# Side-chain replacements in a minibinder for a DUF7674 protein

The target is a DUF7674 domain-containing protein from Photobacterium aphoticum, or possibly one domain of it. Its site is mostly helical, with basic, acidic and aromatic patches. The binder is a 93-residue miniprotein.

Target sequence: MPPLFLLHAHLRVTSTDITPKSQKRSRLHILGVVYFNYAITNTFIQENRRVMTIFRQKGHITILSMYKEFNDQFPDVSNKANHIHMAYWGEINDDAYSWFASLATALNKEMIRQPPNKTHEAIFEFFRQHYLMGDAQTKNCIDVSLVENLFWQVPQNKIEPYWTLFPGKLKCLYEAFHGSPPRT

Starting binder: FDFAFNFDFDFDDDDGGHGRRRARRQAYLYLHSFNAKMRRNPEFADKNIDAFEDKVELLLEGDDEFQRELAYESIEQLLELDAEGKLPEFDAL

Computed backbone of the complex, before any changes:
Amino acid sequence: MPPLFLLHAHLRVTSTDITPKSQKRSRLHILGVVYFNYAITNTFIQENRRVMTIFRQKGHITILSMYKEFNDQFPDVSNKANHIHMAYWGEINDDAYSWFASLATALNKEMIRQPPNKTHEAIFEFFRQHYLMGDAQTKNCIDVSLVENLFWQVPQNKIEPYWTLFPGKLKCLYEAFHGSPPRT
Amino acid sequence: FDFAFNFDFDFDDDDGGHGRRRARRQAYLYLHSFNAKMRRNPEFADKNIDAFEDKVELLLEGDDEFQRELAYESIEQLLELDAEGKLPEFDAL
């Protein structure tokens, strides 16, 4: 259930009658109250959930291991993704989750410039396999960070050869979120 | 040519709530990188607090456990930086 208190408190902080410095202090105070209520109210629930999450996260593949394996196996496109990520964030960081959206951007740029090749087929198969064997966060990363962002701003005629090669599992993820194949 | 994701995309003209779902998933992406950068450069949080709050609010509107956990972890990290005196724009009293 969304915290009604957070929404109301956030709206109050954005009042135009408050100076910018006073608004920042008010926002931080409101965020502190939101977190404090969460921490007190949900301590026992969160501790039990962490224990159950640990038992359920027995997967052999994590986001970090997937990131390292991908960079080792596909260094050329990974370098393109690094450049895109650096241009936006100014750094490459230890949290690899959003890096896969930068990879999606790099792949979309390649789709515009060339037809698919054996490397592209291997890349798609890599993510199909990692989706099957990855932990819950790895599956979520493939779905949300990579697959959701593929084909963005790629002309329709350039998408088609790549979509034909796109594995069925990954097609299902894309269609489950977007409601259709690319181009509708 | 734009990036595959757009963190400032307006989803209020949605098609039955789909745009809001996409906005929450994009906010999740955003906060992963924001939090990592904020840990290394707290000045980034000072300069981008509006975007941080908008993304946290979006995640907390939904019921996805990953999204909600990240929203609270994001707030905790910001509060830790404040407690360490690393957010000078918030310390004026």
């Amino acid at each position: 259930m969304p915290p009604l208190f957070l929404l109301h408190a956030h709206l109050r902080v954005t009042s135009t009658d408050i100076t910018p410095k006073s608004q920042k202090r008010s926002r931080l105070h409101i965020l502190g109250v939101v977190y404090f209520n969460y921490a007190i109210t949900n301590t026992f629930i969160q501790e039990n959930r962490r224990v159950m999450t640990i038992f359920r996260q027995k997967g052999h593949i994590t986001i970090l291991s997937m990131y390292k394996e991908f960079n080792d196996q596909f260094p050329d496109v990974s370098n393109k993704a690094n450049h895109i990520h650096m241009a936006y964030w100014g750094e490459i960081n230890d949290d690899a989750y959003s890096w896969f959206a930068s990879l999606a951007t790099a792949l979309n740029k390649e789709m515009i410039r060339q037809p698919p090749n054996k490397t592209h087929e291997a890349i798609f198969e890599f993510f199909r396999q990692h989706y099957l064997m990855g932990d819950a966060q790895t599956k979520n990363c493939i779905d949300v960070s990579l697959v959701e962002n593929l084909f963005w701003q790629v002309p329709q005629n350039k998408i088609e050869p790549y979509w034909t090669l796109f594995p069925g599992k990954l097609k299902c993820l894309y269609e489950a979120f977007h409601g259709s194949p690319p181009r509708t | 040519f734009d990036f595959a994701f757009n963190f400032d995309f307006d989803f209020d003209d949605d098609d039955g709530g789909h745009g809001r779902r996409r906005a929450r998933r994009q906010a999740y992406l955003y906060l992963h990188s924001f939090n990592a950068k904020m840990r290394r450069n707290p000045e980034f949080a000072d300069k981008n607090i509006d975007a941080f709050e908008d993304k946290v609010e979006l995640l907390l509107e939904g019921d996805d456990e990953f999204q909600r956990e990240l929203a609270y972890e994001s707030i905790e990290q910001l509060l830790e930086l404040d407690a360490e005196g690393k957010l000078p724009e918030f310390d004026a009293l």

None of these binders has been made or assayed; all structures and binding effects are computed. Each candidate is compared with the working design, the best so far.

## 1. Candidate E53F

Binder Glu53, in helix 2, forms a salt bridge with target Arg27. Predicted binding verdict for E53F: much worsened. No reliable pose emerges, perhaps because a bulky nonpolar ring suits this charged spot poorly.

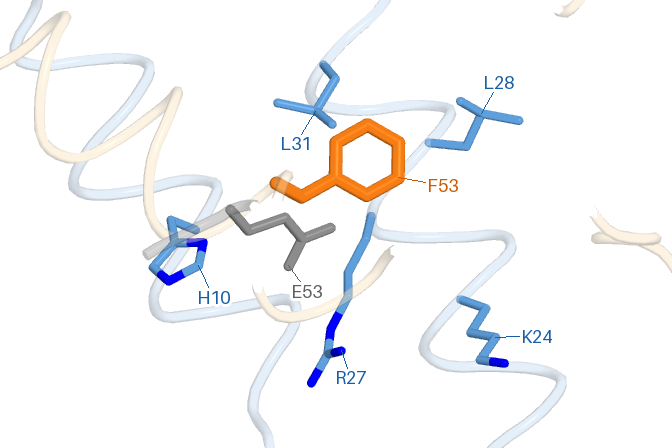
E53F overlaid on the earlier pose near target Arg27, with the old side chain gray, the new one orange and target residues blue. Here and below, any dashes link polar atoms that lie close in one sampled model; the text follows the consensus of the predictions, so the two can differ.

## 2. Candidate E76A

Binder Glu76, in helix 3, packs against and hydrogen-bonds to target Tyr35. The E76A variant gains predicted affinity and becomes the working design. Alanine keeps only the packing, suggesting that the hydrogen bond does not repay the cost of partly burying a charge.

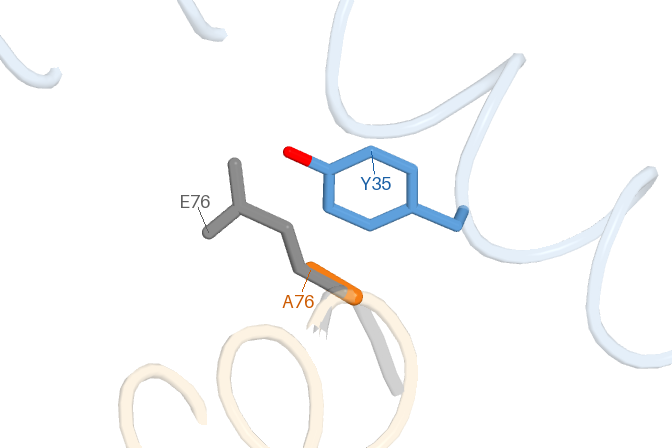
E76A beside target Tyr35.

## 3. Candidate H18Y+F90L

Binder His18, in helix 1, rests on target Phe177, while loop residue Phe90 contacts target Lys24 and Leu28. With H18Y+F90L, predicted affinity is gained, and both replacements carry forward. Tyr18 keeps Phe177 and adds packing and a hydrogen bond with target His178. Leu90 keeps its neighbors and adds a backbone hydrogen bond to target Arg25. Either could explain the gain.

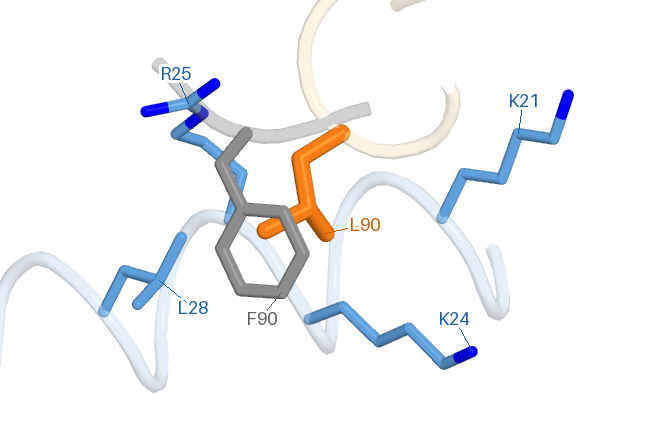
F90L among target Lys21, Lys24, Arg25 and Leu28.

## 4. Candidate S33M+F34I

In helix 1, binder Ser33 contacts target Trp89 and hydrogen-bonds to Ser98, while binder Phe34 grazes Trp89. S33M+F34I is predicted to impair binding severely. The pose becomes uncertain. Methionine may crowd the interface, though isoleucine could also disturb the helix.

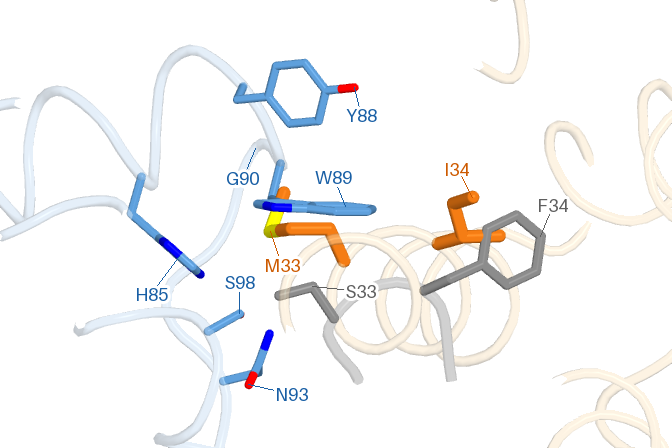
S33M+F34I overlaid on the earlier pose near target Trp89 and Ser98.

## 5. Candidate S33A+E53L

Binder Ser33 touches target Trp89 and Ser98, and binder Glu53 pairs with target Arg27. Predicted verdict for S33A+E53L: worsened. Both keep their packing but lose their polar bonds, although binder Asp54 picks up a salt bridge to Arg27. A nonpolar residue facing arginine is a plausible cause, but the effects are not separated.

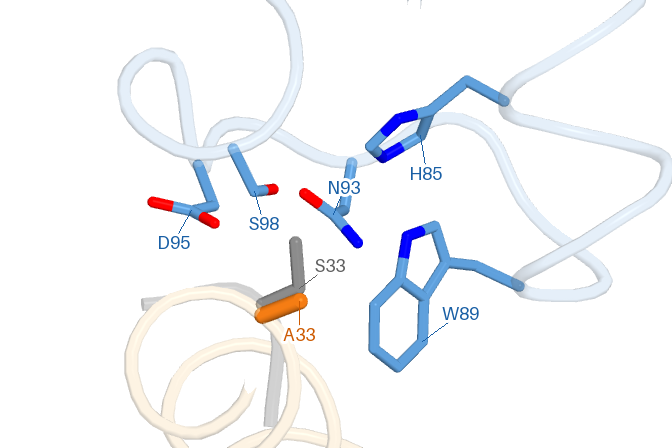
S33A near target Trp89 and Ser98.

## 6. Candidate R21S+D82E

Binder Arg21, in helix 1, lies against target Phe177; binder Asp82, in helix 3, pairs with target Arg25. The R21S+D82E variant loses much of its predicted affinity. No dependable pose is found. Serine may be too short to cover the ring, though the longer acid could also contribute.

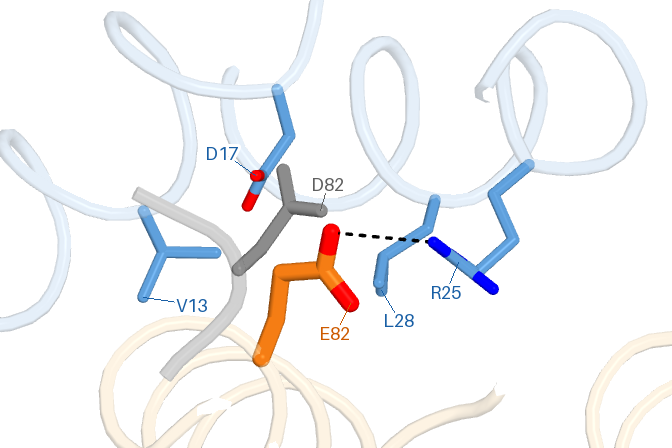
D82E near target Arg25 and Leu28.

## 7. Candidate K37T

Binder Lys37, in helix 1, hydrogen-bonds to the backbone of target Trp89 and lies along Glu91. As a result of K37T, predicted affinity falls sharply. The placement is unresolved. Threonine probably lacks the reach, as well as the positive charge, to serve this acidic loop.

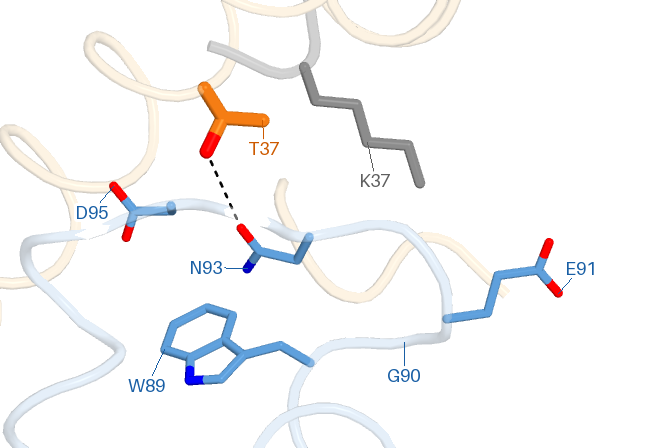
K37T near target Trp89 and Glu91.

## 8. Candidate F7I+K37Q

Binder loop residue Phe7 rests on target Tyr88, and binder Lys37 touches target Trp89 and Glu91. F7I+K37Q is expected to impair binding greatly. The pose shifts, and Ile7 holds no stable contact. Gln37 retains the backbone hydrogen bond but loses Glu91. That bond alone may not suffice, although the lost aromatic ring could matter too.

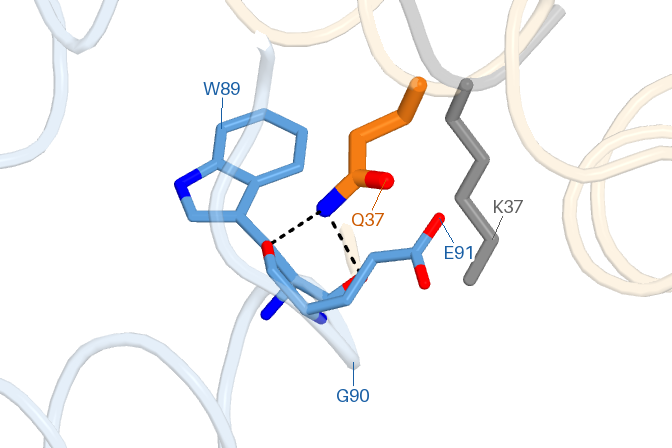
K37Q near target Trp89, Gly90 and Glu91.

## 9. Candidate R40K

Binder Arg40, in helix 1, forms a salt bridge with target Glu91. Predicted verdict for R40K: steady, so arginine stays. Lysine only brushes the target loop from Glu91 to Asp94. A nearby positive charge may be enough here.

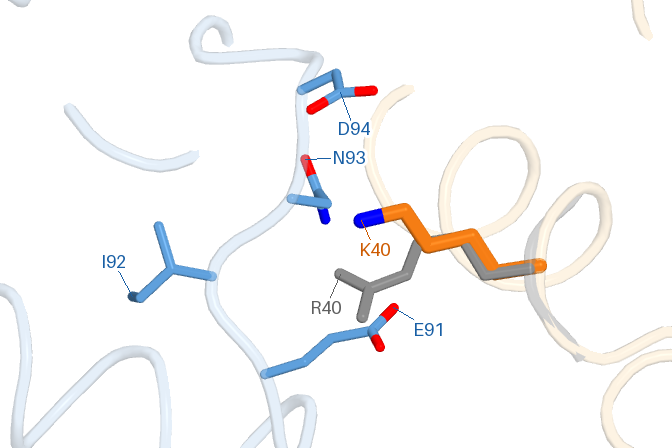
R40K beside target Glu91, Ile92, Asn93 and Asp94.

## 10. Candidate L29R+E69Q

Binder Leu29, in helix 1, nestles among target Tyr97, Ser98, Ala101 and Ser145; binder Glu69, in helix 3, pairs with target Arg49. The L29R+E69Q variant suffers a large loss of predicted affinity. It has no trustworthy pose. Burying arginine in an uncharged pocket is likely costly, and neutralizing Glu69 may add to that.

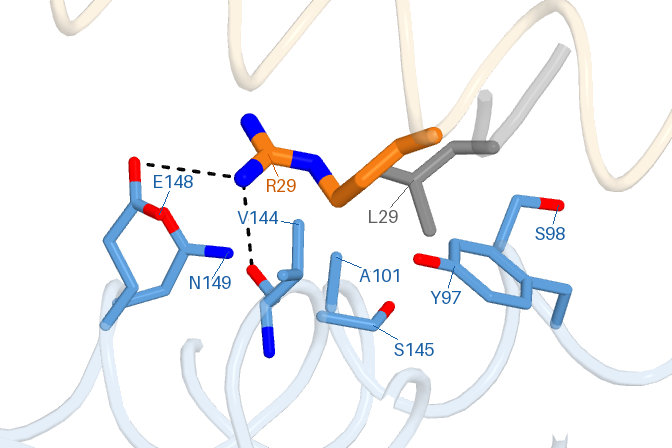
L29R among target Tyr97, Ser98, Ala101 and Ser145.

## 11. Candidate D82Y

Binder Asp82 forms a salt bridge with target Arg25. With D82Y, predicted affinity is neither gained nor lost, and aspartate is retained. Tyrosine instead leans on target Leu28, so nonpolar contact may offset the missing charge pair.

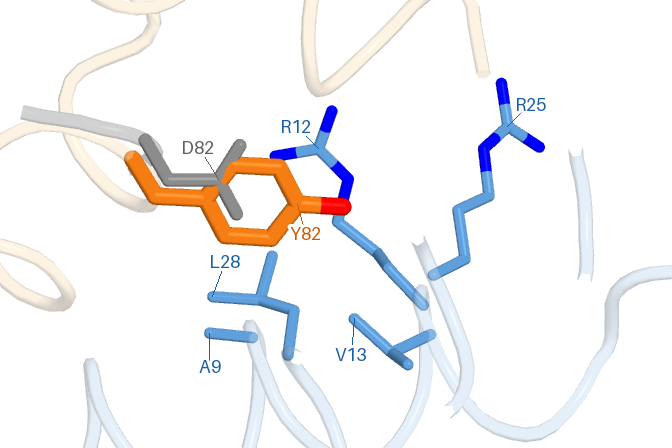
D82Y near target Arg25 and Leu28.

## 12. Candidate R40L+E61V

Binder Arg40 pairs with target Glu91, while binder Glu61, in helix 2, contacts target Leu4. R40L+E61V probably impairs binding, according to the prediction. Leu40 scarcely reaches Glu91, and Val61 has no lasting partner. Losing the positive charge beside the acidic loop is a possible explanation, though not an isolated one.

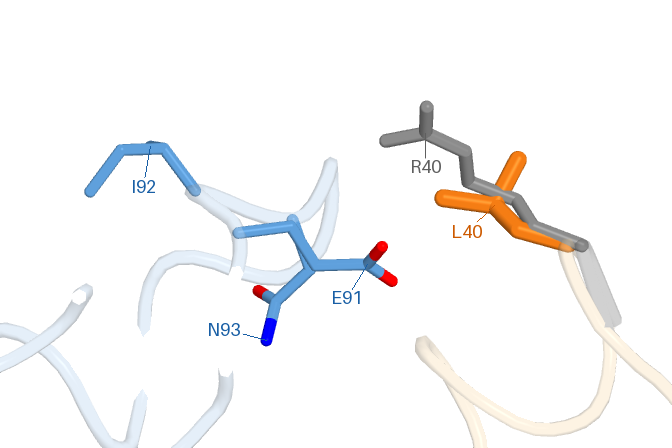
R40L near target Glu91, Ile92 and Asn93.

## 13. Candidate Y18R

Binder Tyr18 packs against target Phe177 and His178 and hydrogen-bonds to the latter. Predicted verdict for Y18R: worsened. Arginine only skims these residues and Gly179, suggesting that a flat ring fits this patch better than a flexible charged chain.

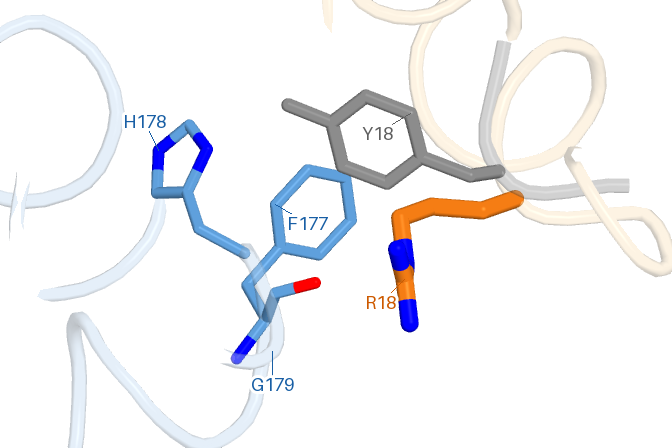
Y18R near target Phe177, His178 and Gly179.

## 14. Candidate F5I+E53Q

Binder loop residue Phe5 lightly touches target Ser102 and Thr105, and binder Glu53 pairs with target Arg27. The F5I+E53Q variant keeps about the same predicted affinity and is not adopted. Ile5 contacts target Ala101 and Ser102, while Gln53 lies against Arg27 and Leu31 without a salt bridge. Polarity may matter more than charge at position 53, unless Ile5 masks a loss.

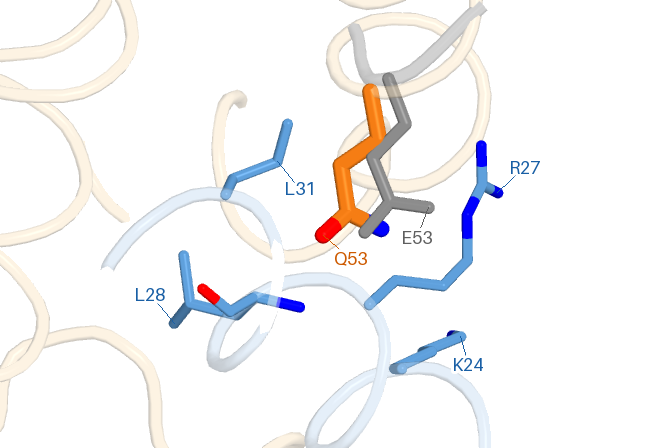
E53Q near target Arg27 and Leu31.

## 15. Candidate D46G+E61D

In helix 2, binder Asp46 grazes target Lys24, and binder Glu61 touches target Leu4. After D46G+E61D, predicted affinity is essentially unchanged, as is the working design. Gly46 remains marginal and Asp61 loses Leu4, so both positions appear peripheral.

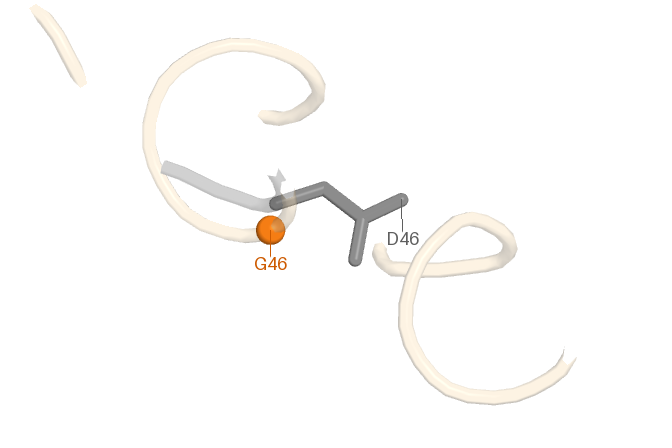
D46G, with no target residue close enough to draw.

## 16. Candidate L29I+S33A

Binder Leu29 contacts target Tyr97, Ser98, Ala101 and Ser145, and binder Ser33 touches target Trp89 and Ser98. L29I+S33A is predicted to improve binding and becomes the working design. Ile29 now meets target Ser98, Val144 and Ser145. Ala33 keeps Trp89 without the Ser98 hydrogen bond, and binder Glu57 gains a salt bridge to target Arg27. The two nonpolar side chains may fit better together. Since S33A also appears in the less favorable candidate 5, its own contribution is unclear.

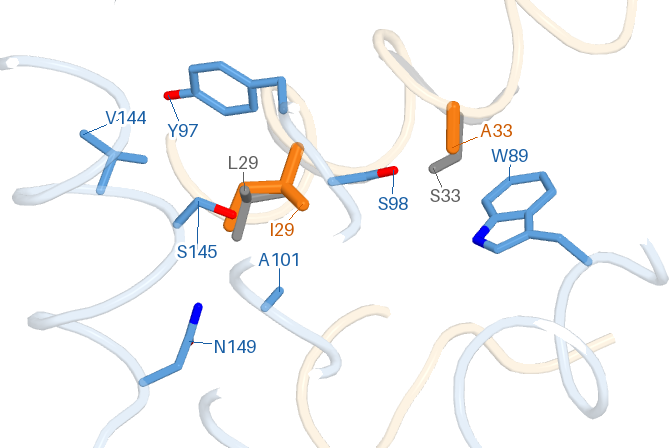
L29I+S33A near target Trp89, Ser98, Val144 and Ser145.

## 17. Candidate Y18H+L93Q

Binder Tyr18 engages target Phe177 and His178, while the binder's terminal Leu93 has no stable target contact. Predicted verdict for Y18H+L93Q: much worsened. His18 packs on Phe177 and hydrogen-bonds to its backbone but loses His178; Gln93 remains unengaged. Losing His178 may matter, but the contacts do not fully explain so large a drop.

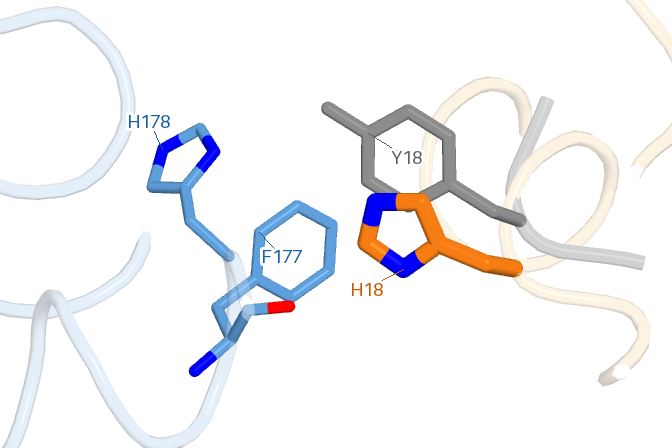
Y18H beside target Phe177 and His178.

## The final design and what the target favors

The best design is candidate 16, carrying H18Y+L29I+S33A+E76A+F90L. Its predicted binding is far better than the starting binder's, and its interface is modelled with confidence.

Final binder: FDFAFNFDFDFDDDDGGYGRRRARRQAYIYLHAFNAKMRRNPEFADKNIDAFEDKVELLLEGDDEFQRELAYESIAQLLELDAEGKLPELDAL

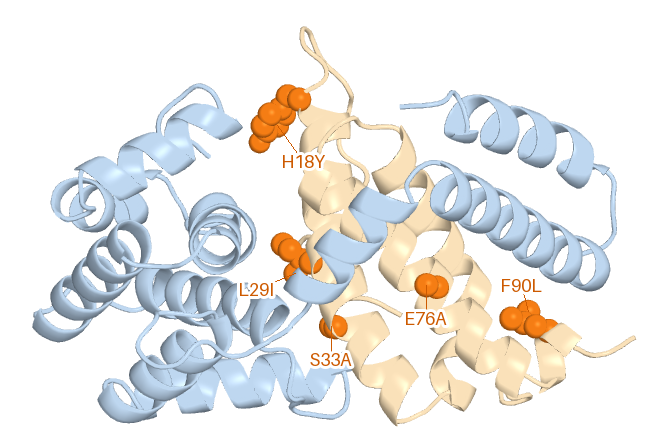
The final complex, with the target pale blue, the binder pale orange and side chains that differ from the start as orange spheres.

Helix 1 carries much of the interface. The predictions favor tyrosine at binder position 18 against target Phe177 and His178, a branched nonpolar residue at 29, and a small one at 33 beside target Trp89. They favor lysine at 37 and either arginine or lysine at 40, facing target Glu91. Binder Arg22 and Arg25, never varied, pair with target Glu148, and Arg25 also with Asp143.

Helix 2 meets target Arg27 with binder Glu53, Asp54 and Glu57, and position 53 appears best kept polar. Helix 3 covers target Leu28, Leu31 and Tyr35 with nonpolar side chains, and alanine is favored over glutamate at 76. Binder positions 46 and 82 appear more tolerant.

The predictions argue most directly against phenylalanine at 53, threonine at 37 and arginine at 18. Paired replacements also caution, less conclusively, against charge at 29, bulk at 33, leucine at 40 and shortening binder Arg21.